Scientist: The target is a DUF3887 domain-containing protein from Pedobacter: MRVSLFLLFISFSNVVFAQDKVAEKTIQKFLIDFNSAKYDDIYGTFSSGFKLKMTKEETTKYLSKIHDMIDGFKSAEFKFMQDRNFYYLFSCKDKNINADFLCSINLDGKFDYLTFKRIGGSGNPPIVGKLKQ

The starting nanobody, numbered sequentially along its chain, is: QVQLVESGGGVVQPGRSLRLSCAASGFTSRIFTMGWYRQAPGKQRELVASINTVFDRINYADSVKGRFTISRDNSKNTMYLQMNSLKPEDTAVYYCATGLGYFLRESDLDHWGQGTQVTVSS

Structure prediction before any mutation:
């Protein structure tokens, strides 16, 4: 990888605060499908590589457990992206509760990865420039 | 918030056993993954063992397979790491961590304990 890891602890060229239109479409569809409990449709937006990591049954069970903790999502606020990893702050319906959502969305608008990092209260976004996992 | 308290660390001779505990409190229904990580001096933090609460999937690092056992007691919101046949190479600070992610990637875990020292030396 050209981003040589050790000498590239922080690269301003790798952190973008501008919205990505492909990702925005994918996220808006995710909100609609999640709110309607259409987890099969969400699974259909996973890339082939991601489907190897998480089955349809696993996806349904995971997302339904998240849905049980909240009453759905009202909106998504893009915070930043780094190397096609996107950070969104989701606002929950009927409450002033937020969810931190991290994902990777490829150029075809499919998820390569997704996770919730936090649900509840005012979440602080990840520190910009933290490159290693 | 989820709060995590580790216990059970100490100094032991090679070949002996220790059992680490990680007690979780707060919003524990928001714990979907739990794991033990360790960091030796001068080394990167590494996964030791983990459990996913969605399908009870357990993973171990190759270096500890057959010697360490992760378990949990849902009634006490407590995770355990039984460490048998300890070696000097197991010397590290051991951290318990939890998260809402389905996967056990370190970047996806957002609640970490303070750590407990395990030292294996004669």
């Amino acid at each position: 990888m050209r981003v040589s890891l050790f000498l590239l602890f922080i690269s301003f060229s790798n952190v973008v605060f501008a919205q990505d239109k492909v990702a925005e479409k994918t996220i808006q569809k995710f909100l609609i499908d999640f709110n309607s409990a259409k987890y099969d449709d969400i699974y259909g937006t996973f890339s082939s590589g991601f489907k190897l990591k998480m089955t349809k049954e696993e996806t349904t069970k995971y997302l339904s457990k998240i849905h049980d903790m909240i009453d759905g999502f009202k909106s998504a606020e893009f915070k930043f992206m780094q190397d096609r990893n996107f950070y969104y702050l989701f606002s929950c319906k009927d409450k002033n509760i937020n969810a931190d959502f991290l994902c990777s969305i490829n150029l075809d608008g499919k998820f390569d990865y997704l996770t919730f990092k936090r649900i509840g209260g005012s979440g602080n976004p990840p520190i910009v420039g933290k490159l290693k996992q | 918030q989820v709060q995590l308290v580790e216990s059970g660390g100490g100094v032991v001779q090679p070949g002996r056993s220790l059992r680490l505990s990680c007690a979780a409190s707060g919003f524990t229904s928001r714990i979907f993954t739990m794991g033990w990580y360790r960091q030796a001096p001068g080394k990167q933090r590494e996964l030791v063992a983990s459990i996913n609460t969605v399908f009870d999937r357990i993973n171990y690092a190759d270096s500890v397979k057959g010697r360490f056992t992760i378990s949990r007691d849902n009634s006490k919101n407590t995770m355990y790491l039984q460490m048998n046949s300890l070696k000097p190479e197991d010397t590290a600070v051991y951290y318990c961590a939890t998260g809402l992610g389905y996967f056990l990637r370190e970047s996806d875990l957002d609640h970490w304990g303070q750590g407990t020292q395990v030292t294996v030396s004669s």

Colleague: All structures and binding outcomes here are predicted from models of the two proteins together, not measured.

Scientist: What does Phe32→Val do in the binder's CDR1?

Colleague: It is predicted to weaken binding. Phe32 rests against the target's helical residues Tyr62, Lys65, Ile66 and Met69, and with valine the model finds no reliable binding arrangement. Valine may be too small to cover this largely hydrophobic patch. The starting design remains the current lead.

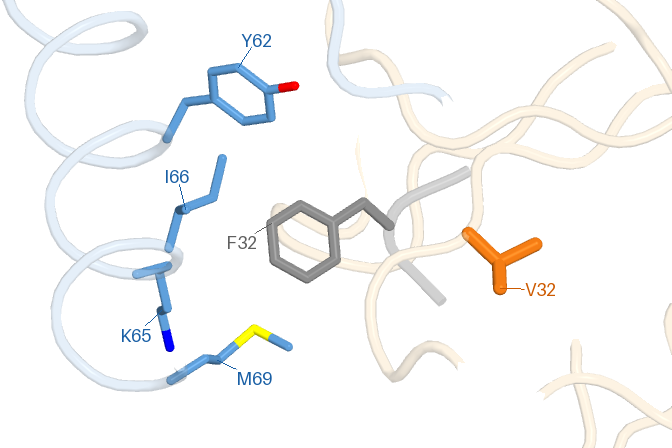
Phe32→Val, with the old side chain gray, the new one orange, and target Tyr62, Lys65, Ile66 and Met69 blue. Throughout, dashed lines are the polar contacts of just the one model drawn; a bond that most other predictions lack is treated as absent in the text.

Scientist: And Arg30→Asp, in the same loop?

Colleague: That is predicted to be neutral, so Arg30 stays. Aspartate still touches target Met69 but loses arginine's hydrogen bond to the Ile119 backbone. Elsewhere, binder Phe55 loses contact with target Glu57, while binder Asp110 gains a salt bridge to target Lys117, which may compensate.

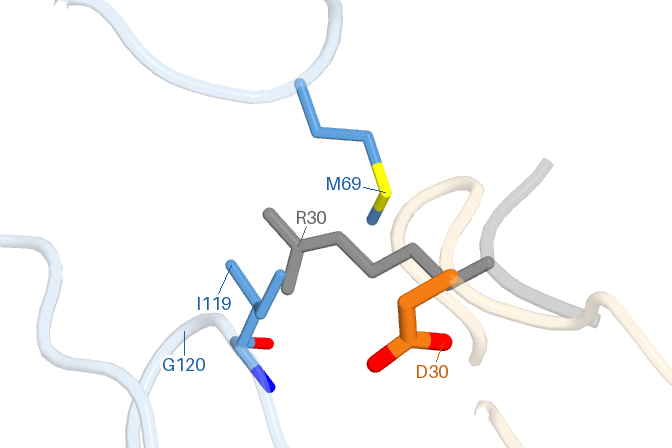
Arg30→Asp beside target Met69, Ile119 and Gly120.

Scientist: What about Phe32→Trp together with Phe55→Tyr in CDR2?

Colleague: The predicted effect is negative. Phe55 normally lies against target Glu57, Glu58 and Lys61, and this mutant cannot be placed with confidence. The larger ring at 32 or the added hydroxyl at 55 might fit poorly, but their effects cannot be separated.

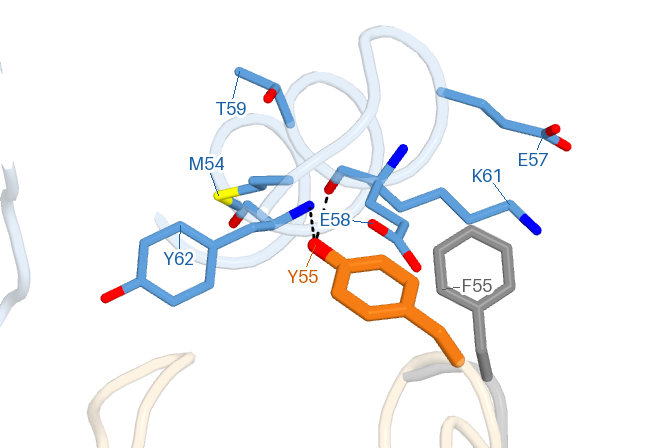
Phe55→Tyr with target residues including Glu57, Glu58 and Lys61.

Scientist: How does Tyr102→Arg fare in CDR3?

Colleague: This mutant is less likely to bind, by the model. Tyr102 contacts target Met54, Glu58 and Tyr62 and hydrogen-bonds to Glu58. Arginine could in principle pair with that glutamate, yet no dependable complex emerges, suggesting that the site favors an aromatic ring over a complementary charge.

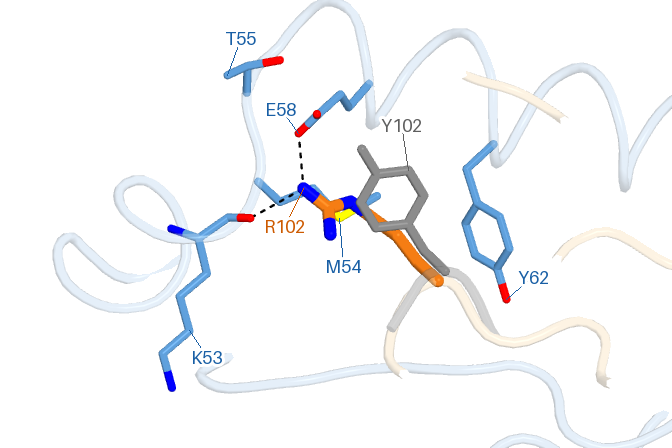
Tyr102→Arg near target Met54, Glu58 and Tyr62.

Scientist: And next door, Phe103→Ile?

Colleague: Predicted binding is about the same, and Phe103 is kept. Its ring meets target Phe50, Lys53, Met54 and Tyr113, whereas isoleucine makes no lasting contact. Neighbors may absorb the loss: binder Tyr102 trades target Glu58 for Phe50, and binder Asp108 gains a backbone hydrogen bond to target Lys117.

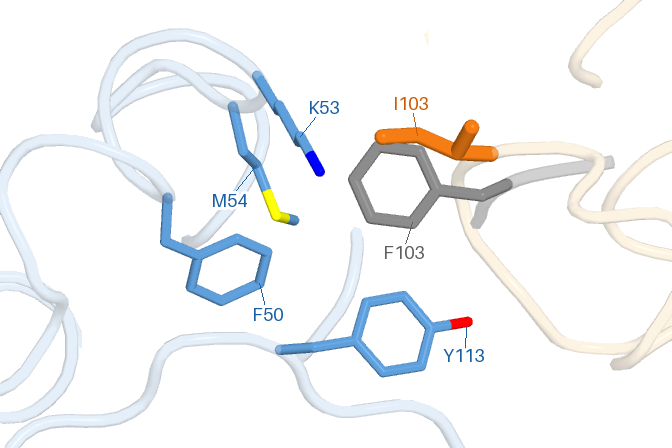
Phe103→Ile with target Phe50, Lys53, Met54 and Tyr113.

Scientist: What happens with Phe55→Lys?

Colleague: The substitution is predicted to be deleterious. The ring that lay along target Glu57, Glu58 and Lys61 is gone, and the binder's placement becomes uncertain. Although two of those residues are acidic, this position probably depends on nonpolar contact with their carbon chains, and Lys61 could repel another lysine.

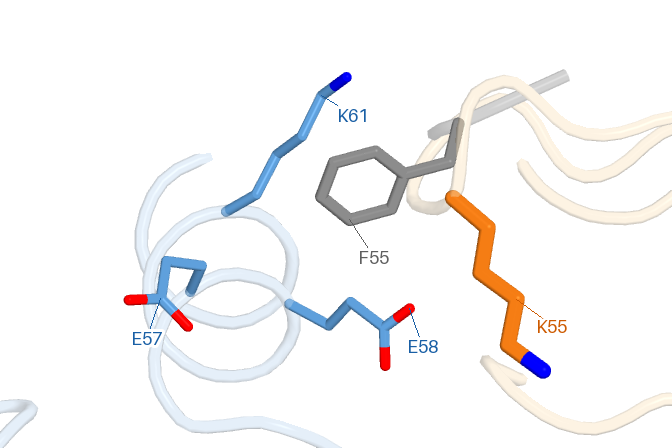
Phe55→Lys beside target Glu57, Glu58 and Lys61.

Scientist: Suppose Val54→Tyr in CDR2 is combined with Phe103→Ile?

Colleague: The pair is predicted to weaken binding. Val54 sits against target Lys61 and Lys65, with a backbone hydrogen bond to Lys61, and the mutant has no convincing bound position. Since Phe103→Ile alone is neutral, tyrosine's bulk is the likelier cause, though the two substitutions may interact.

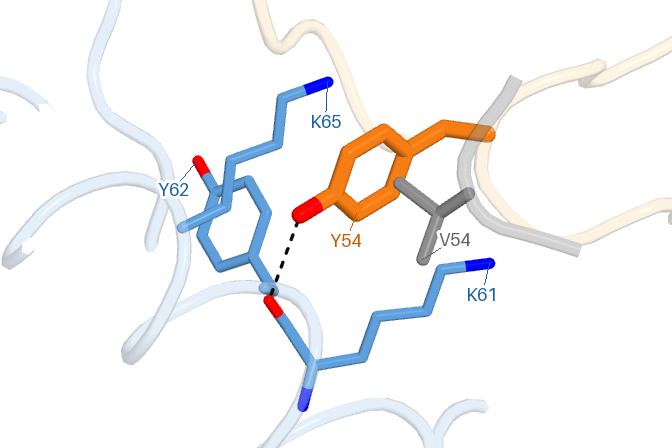
Val54→Tyr with target Lys61, Tyr62 and Lys65.

Scientist: What about Leu109→Val in CDR3?

Colleague: The predicted effect is strongly positive, and this mutant becomes the current lead. Leucine only grazes target Lys117, while Val109 forms a backbone hydrogen bond to it. The shorter, beta-branched side chain may help the loop settle against that target strand, although one bond hardly explains so large a gain.

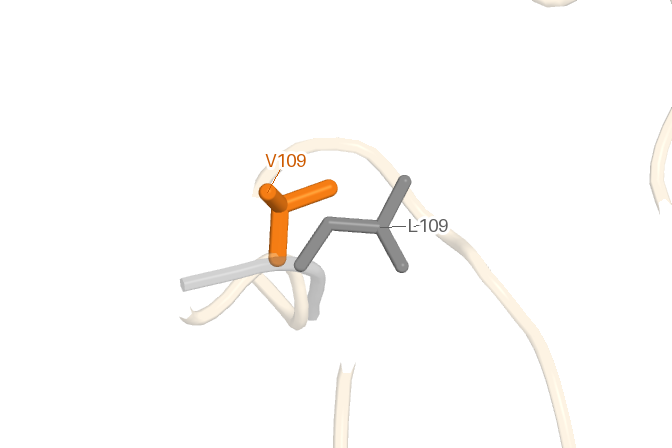
Leu109→Val, with no target residue near enough to be drawn.

Scientist: What does Leu100→Phe do in that loop?

Colleague: It is predicted to be deleterious, so Leu100 stays. Both residues make a backbone hydrogen bond to target Tyr62 and touch Met69 and Ile119. Phenylalanine gains Ile66 and Phe116 and loses Arg118. These contacts do not clearly explain the decline.

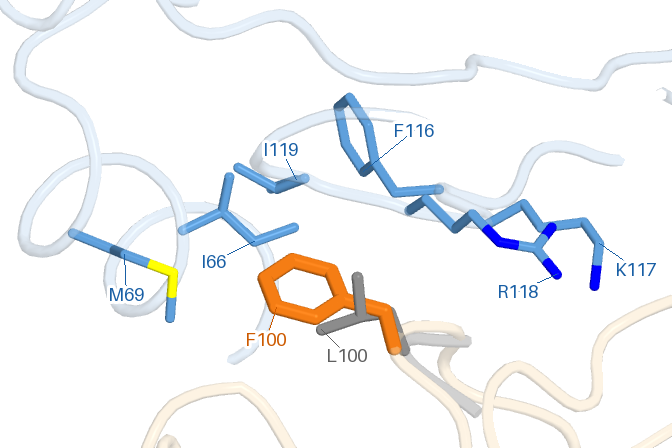
Leu100→Phe among target Ile66, Met69, Phe116, Arg118 and Ile119.

Scientist: And Phe32→Ile together with Phe55→Val?

Colleague: Together they are predicted to strengthen binding, and both join Val109 in the current lead. Ile32 keeps the contacts with target Tyr62, Lys65, Ile66 and Met69. Val55 retains target Glu58 and Lys61 but not Glu57, and binder Leu100 now reaches target Phe116. Neither substitution can be credited alone. Isoleucine's extra carbon may let it fill space at 32 that valine cannot.

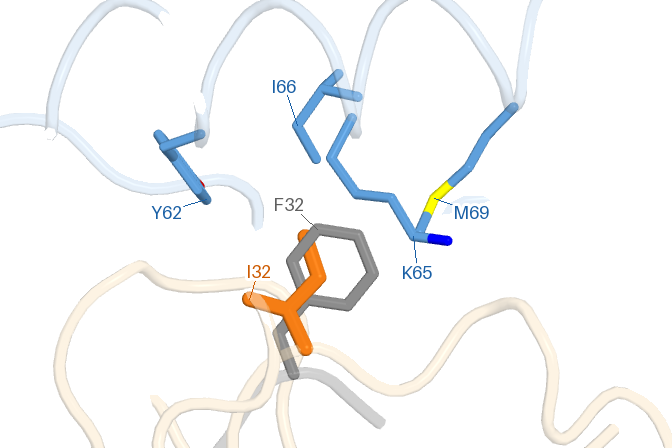
Phe32→Ile against target Tyr62, Lys65, Ile66 and Met69.

Scientist: How does Ile32→Asp compare?

Colleague: That mutant is far less likely to bind, by the model. Aspartate leaves the helical patch and only brushes target Val128, probably because burying a charge in the patch is costly. The binder shifts: its Arg57 gains packing against target Glu58, but its Val54, Leu100 and Phe103 lose target Lys61, Met69 and Met54, respectively. Ile32 stays.

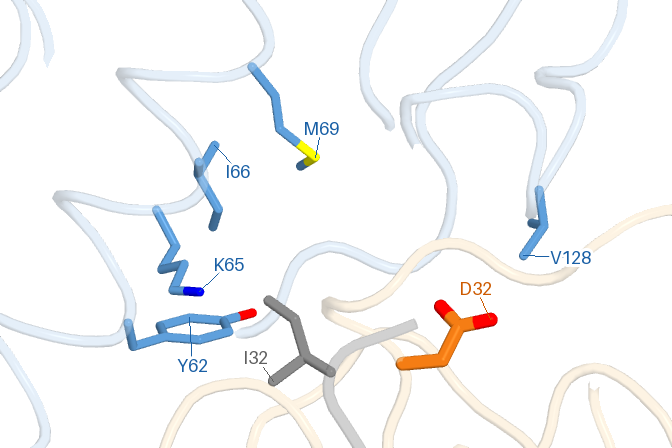
Ile32→Asp with target Tyr62, Lys65, Ile66, Met69 and Val128.

Scientist: What about Val109→Asp with Asp110→Glu?

Colleague: The predicted effect is strongly negative, and neither is kept. In the current lead, Val109 has its backbone bond to target Lys117, and Asp110 lightly touches Lys117 and Arg118. Extra acidity might seem to suit those basic residues, but the model yields no trustworthy complex. Losing valine may disturb the loop, though the glutamate could also contribute.

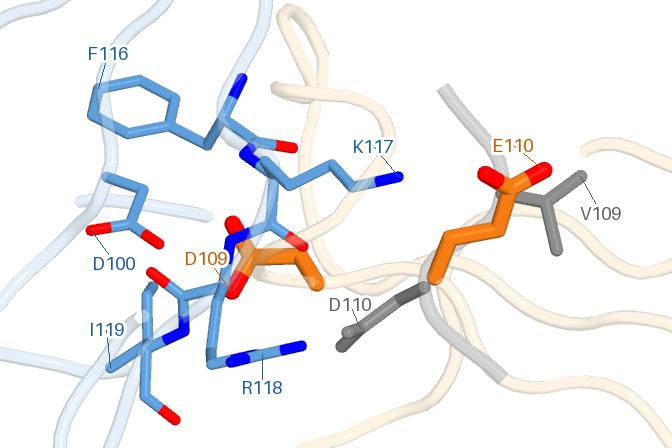
Val109→Asp and Asp110→Glu laid onto the current lead's pose, near target Phe116, Lys117, Arg118 and Ile119.

Scientist: And Gly101→Phe, also in CDR3?

Colleague: It is predicted to weaken binding greatly, so glycine stays. Either residue makes only marginal contact with target Tyr62, Thr115 and Phe116, but with phenylalanine, binder Leu100 loses target Phe116 and binder Asp108 loses target Thr115. Glycine's size or backbone freedom may let the loop lie close to the strand.

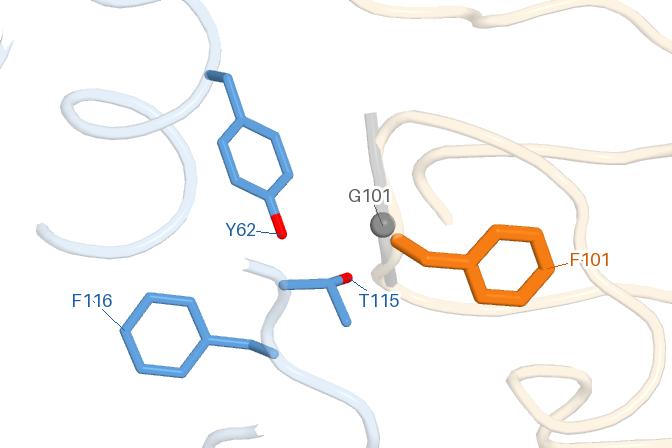
Gly101→Phe near target Tyr62, Thr115 and Phe116.

Scientist: What does Arg30→Asp do in this current lead?

Colleague: Again it is predicted to be neutral, and it is not carried forward. Packing against target Met69 and the hydrogen bond to the Ile119 backbone dwindle to glancing contacts, suggesting that neither contributes much.

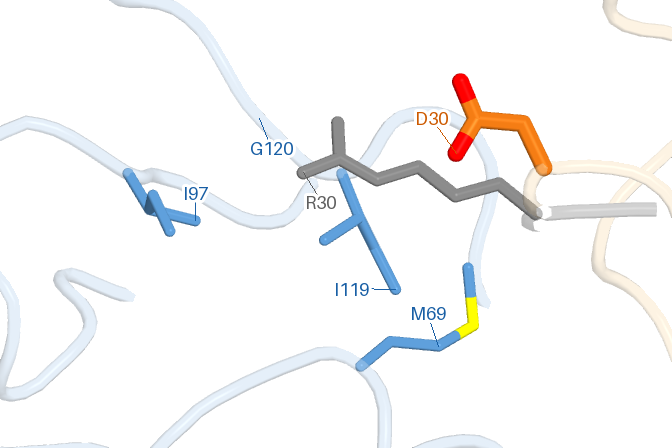
Arg30→Asp with target Met69, Ile97, Ile119 and Gly120.

Scientist: How about Tyr102→Phe?

Colleague: This substitution is predicted to be beneficial and enters the current lead. The ring still meets target Met54, Glu58 and Tyr62, without the hydrogen bond to Glu58. Taken with the arginine mutant, this suggests that ring packing is what matters. The hydroxyl's bond may not repay the cost of shedding its water.

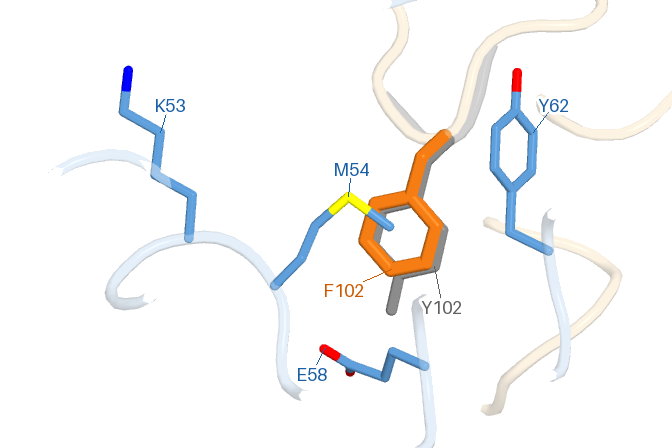
Tyr102→Phe beside target Lys53, Met54, Glu58 and Tyr62.

Scientist: Which design ranks highest overall?

Colleague: The one carrying Phe32→Ile, Phe55→Val, Tyr102→Phe and Leu109→Val. By the model, it is far more likely to bind than the start, and its interface is confidently predicted: QVQLVESGGGVVQPGRSLRLSCAASGFTSRIITMGWYRQAPGKQRELVASINTVVDRINYADSVKGRFTISRDNSKNTMYLQMNSLKPEDTAVYYCATGLGFFLRESDVDHWGQGTQVTVSS

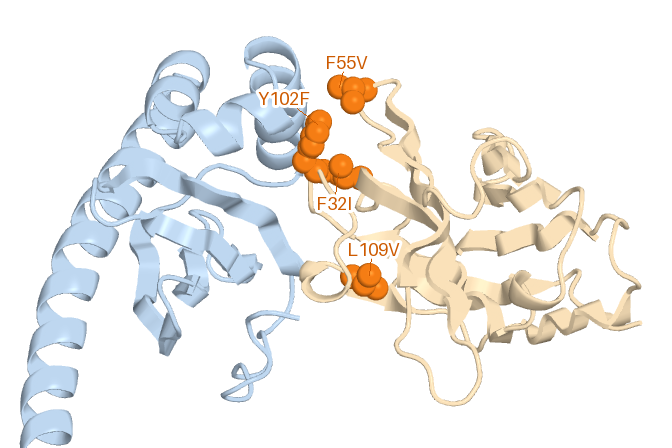
The final complex, with the target pale blue, the binder pale orange and side chains that differ from the start as orange spheres.

Scientist: So what does this target want from a binder?

Colleague: The predictions favor nonpolar side chains against its helical surface: isoleucine at binder position 32 paired with valine at 55, probably valine at 54, leucine at 100 and phenylalanine at 102. Along the target strand, they favor glycine at 101 and valine at 109, whose backbone bonds to target Lys117. Binder Arg57 and Asp110 add modelled salt bridges to target Glu58 and Arg118, though no mutant isolates their value. Positions 30 and 103 appear more tolerant.

The predictions disfavor valine or aspartate at 32, phenylalanine at 100 or 101, and the Asp109 and Glu110 pair. They also disfavor lysine at 55 and arginine at 102, even though the target has acidic residues nearby.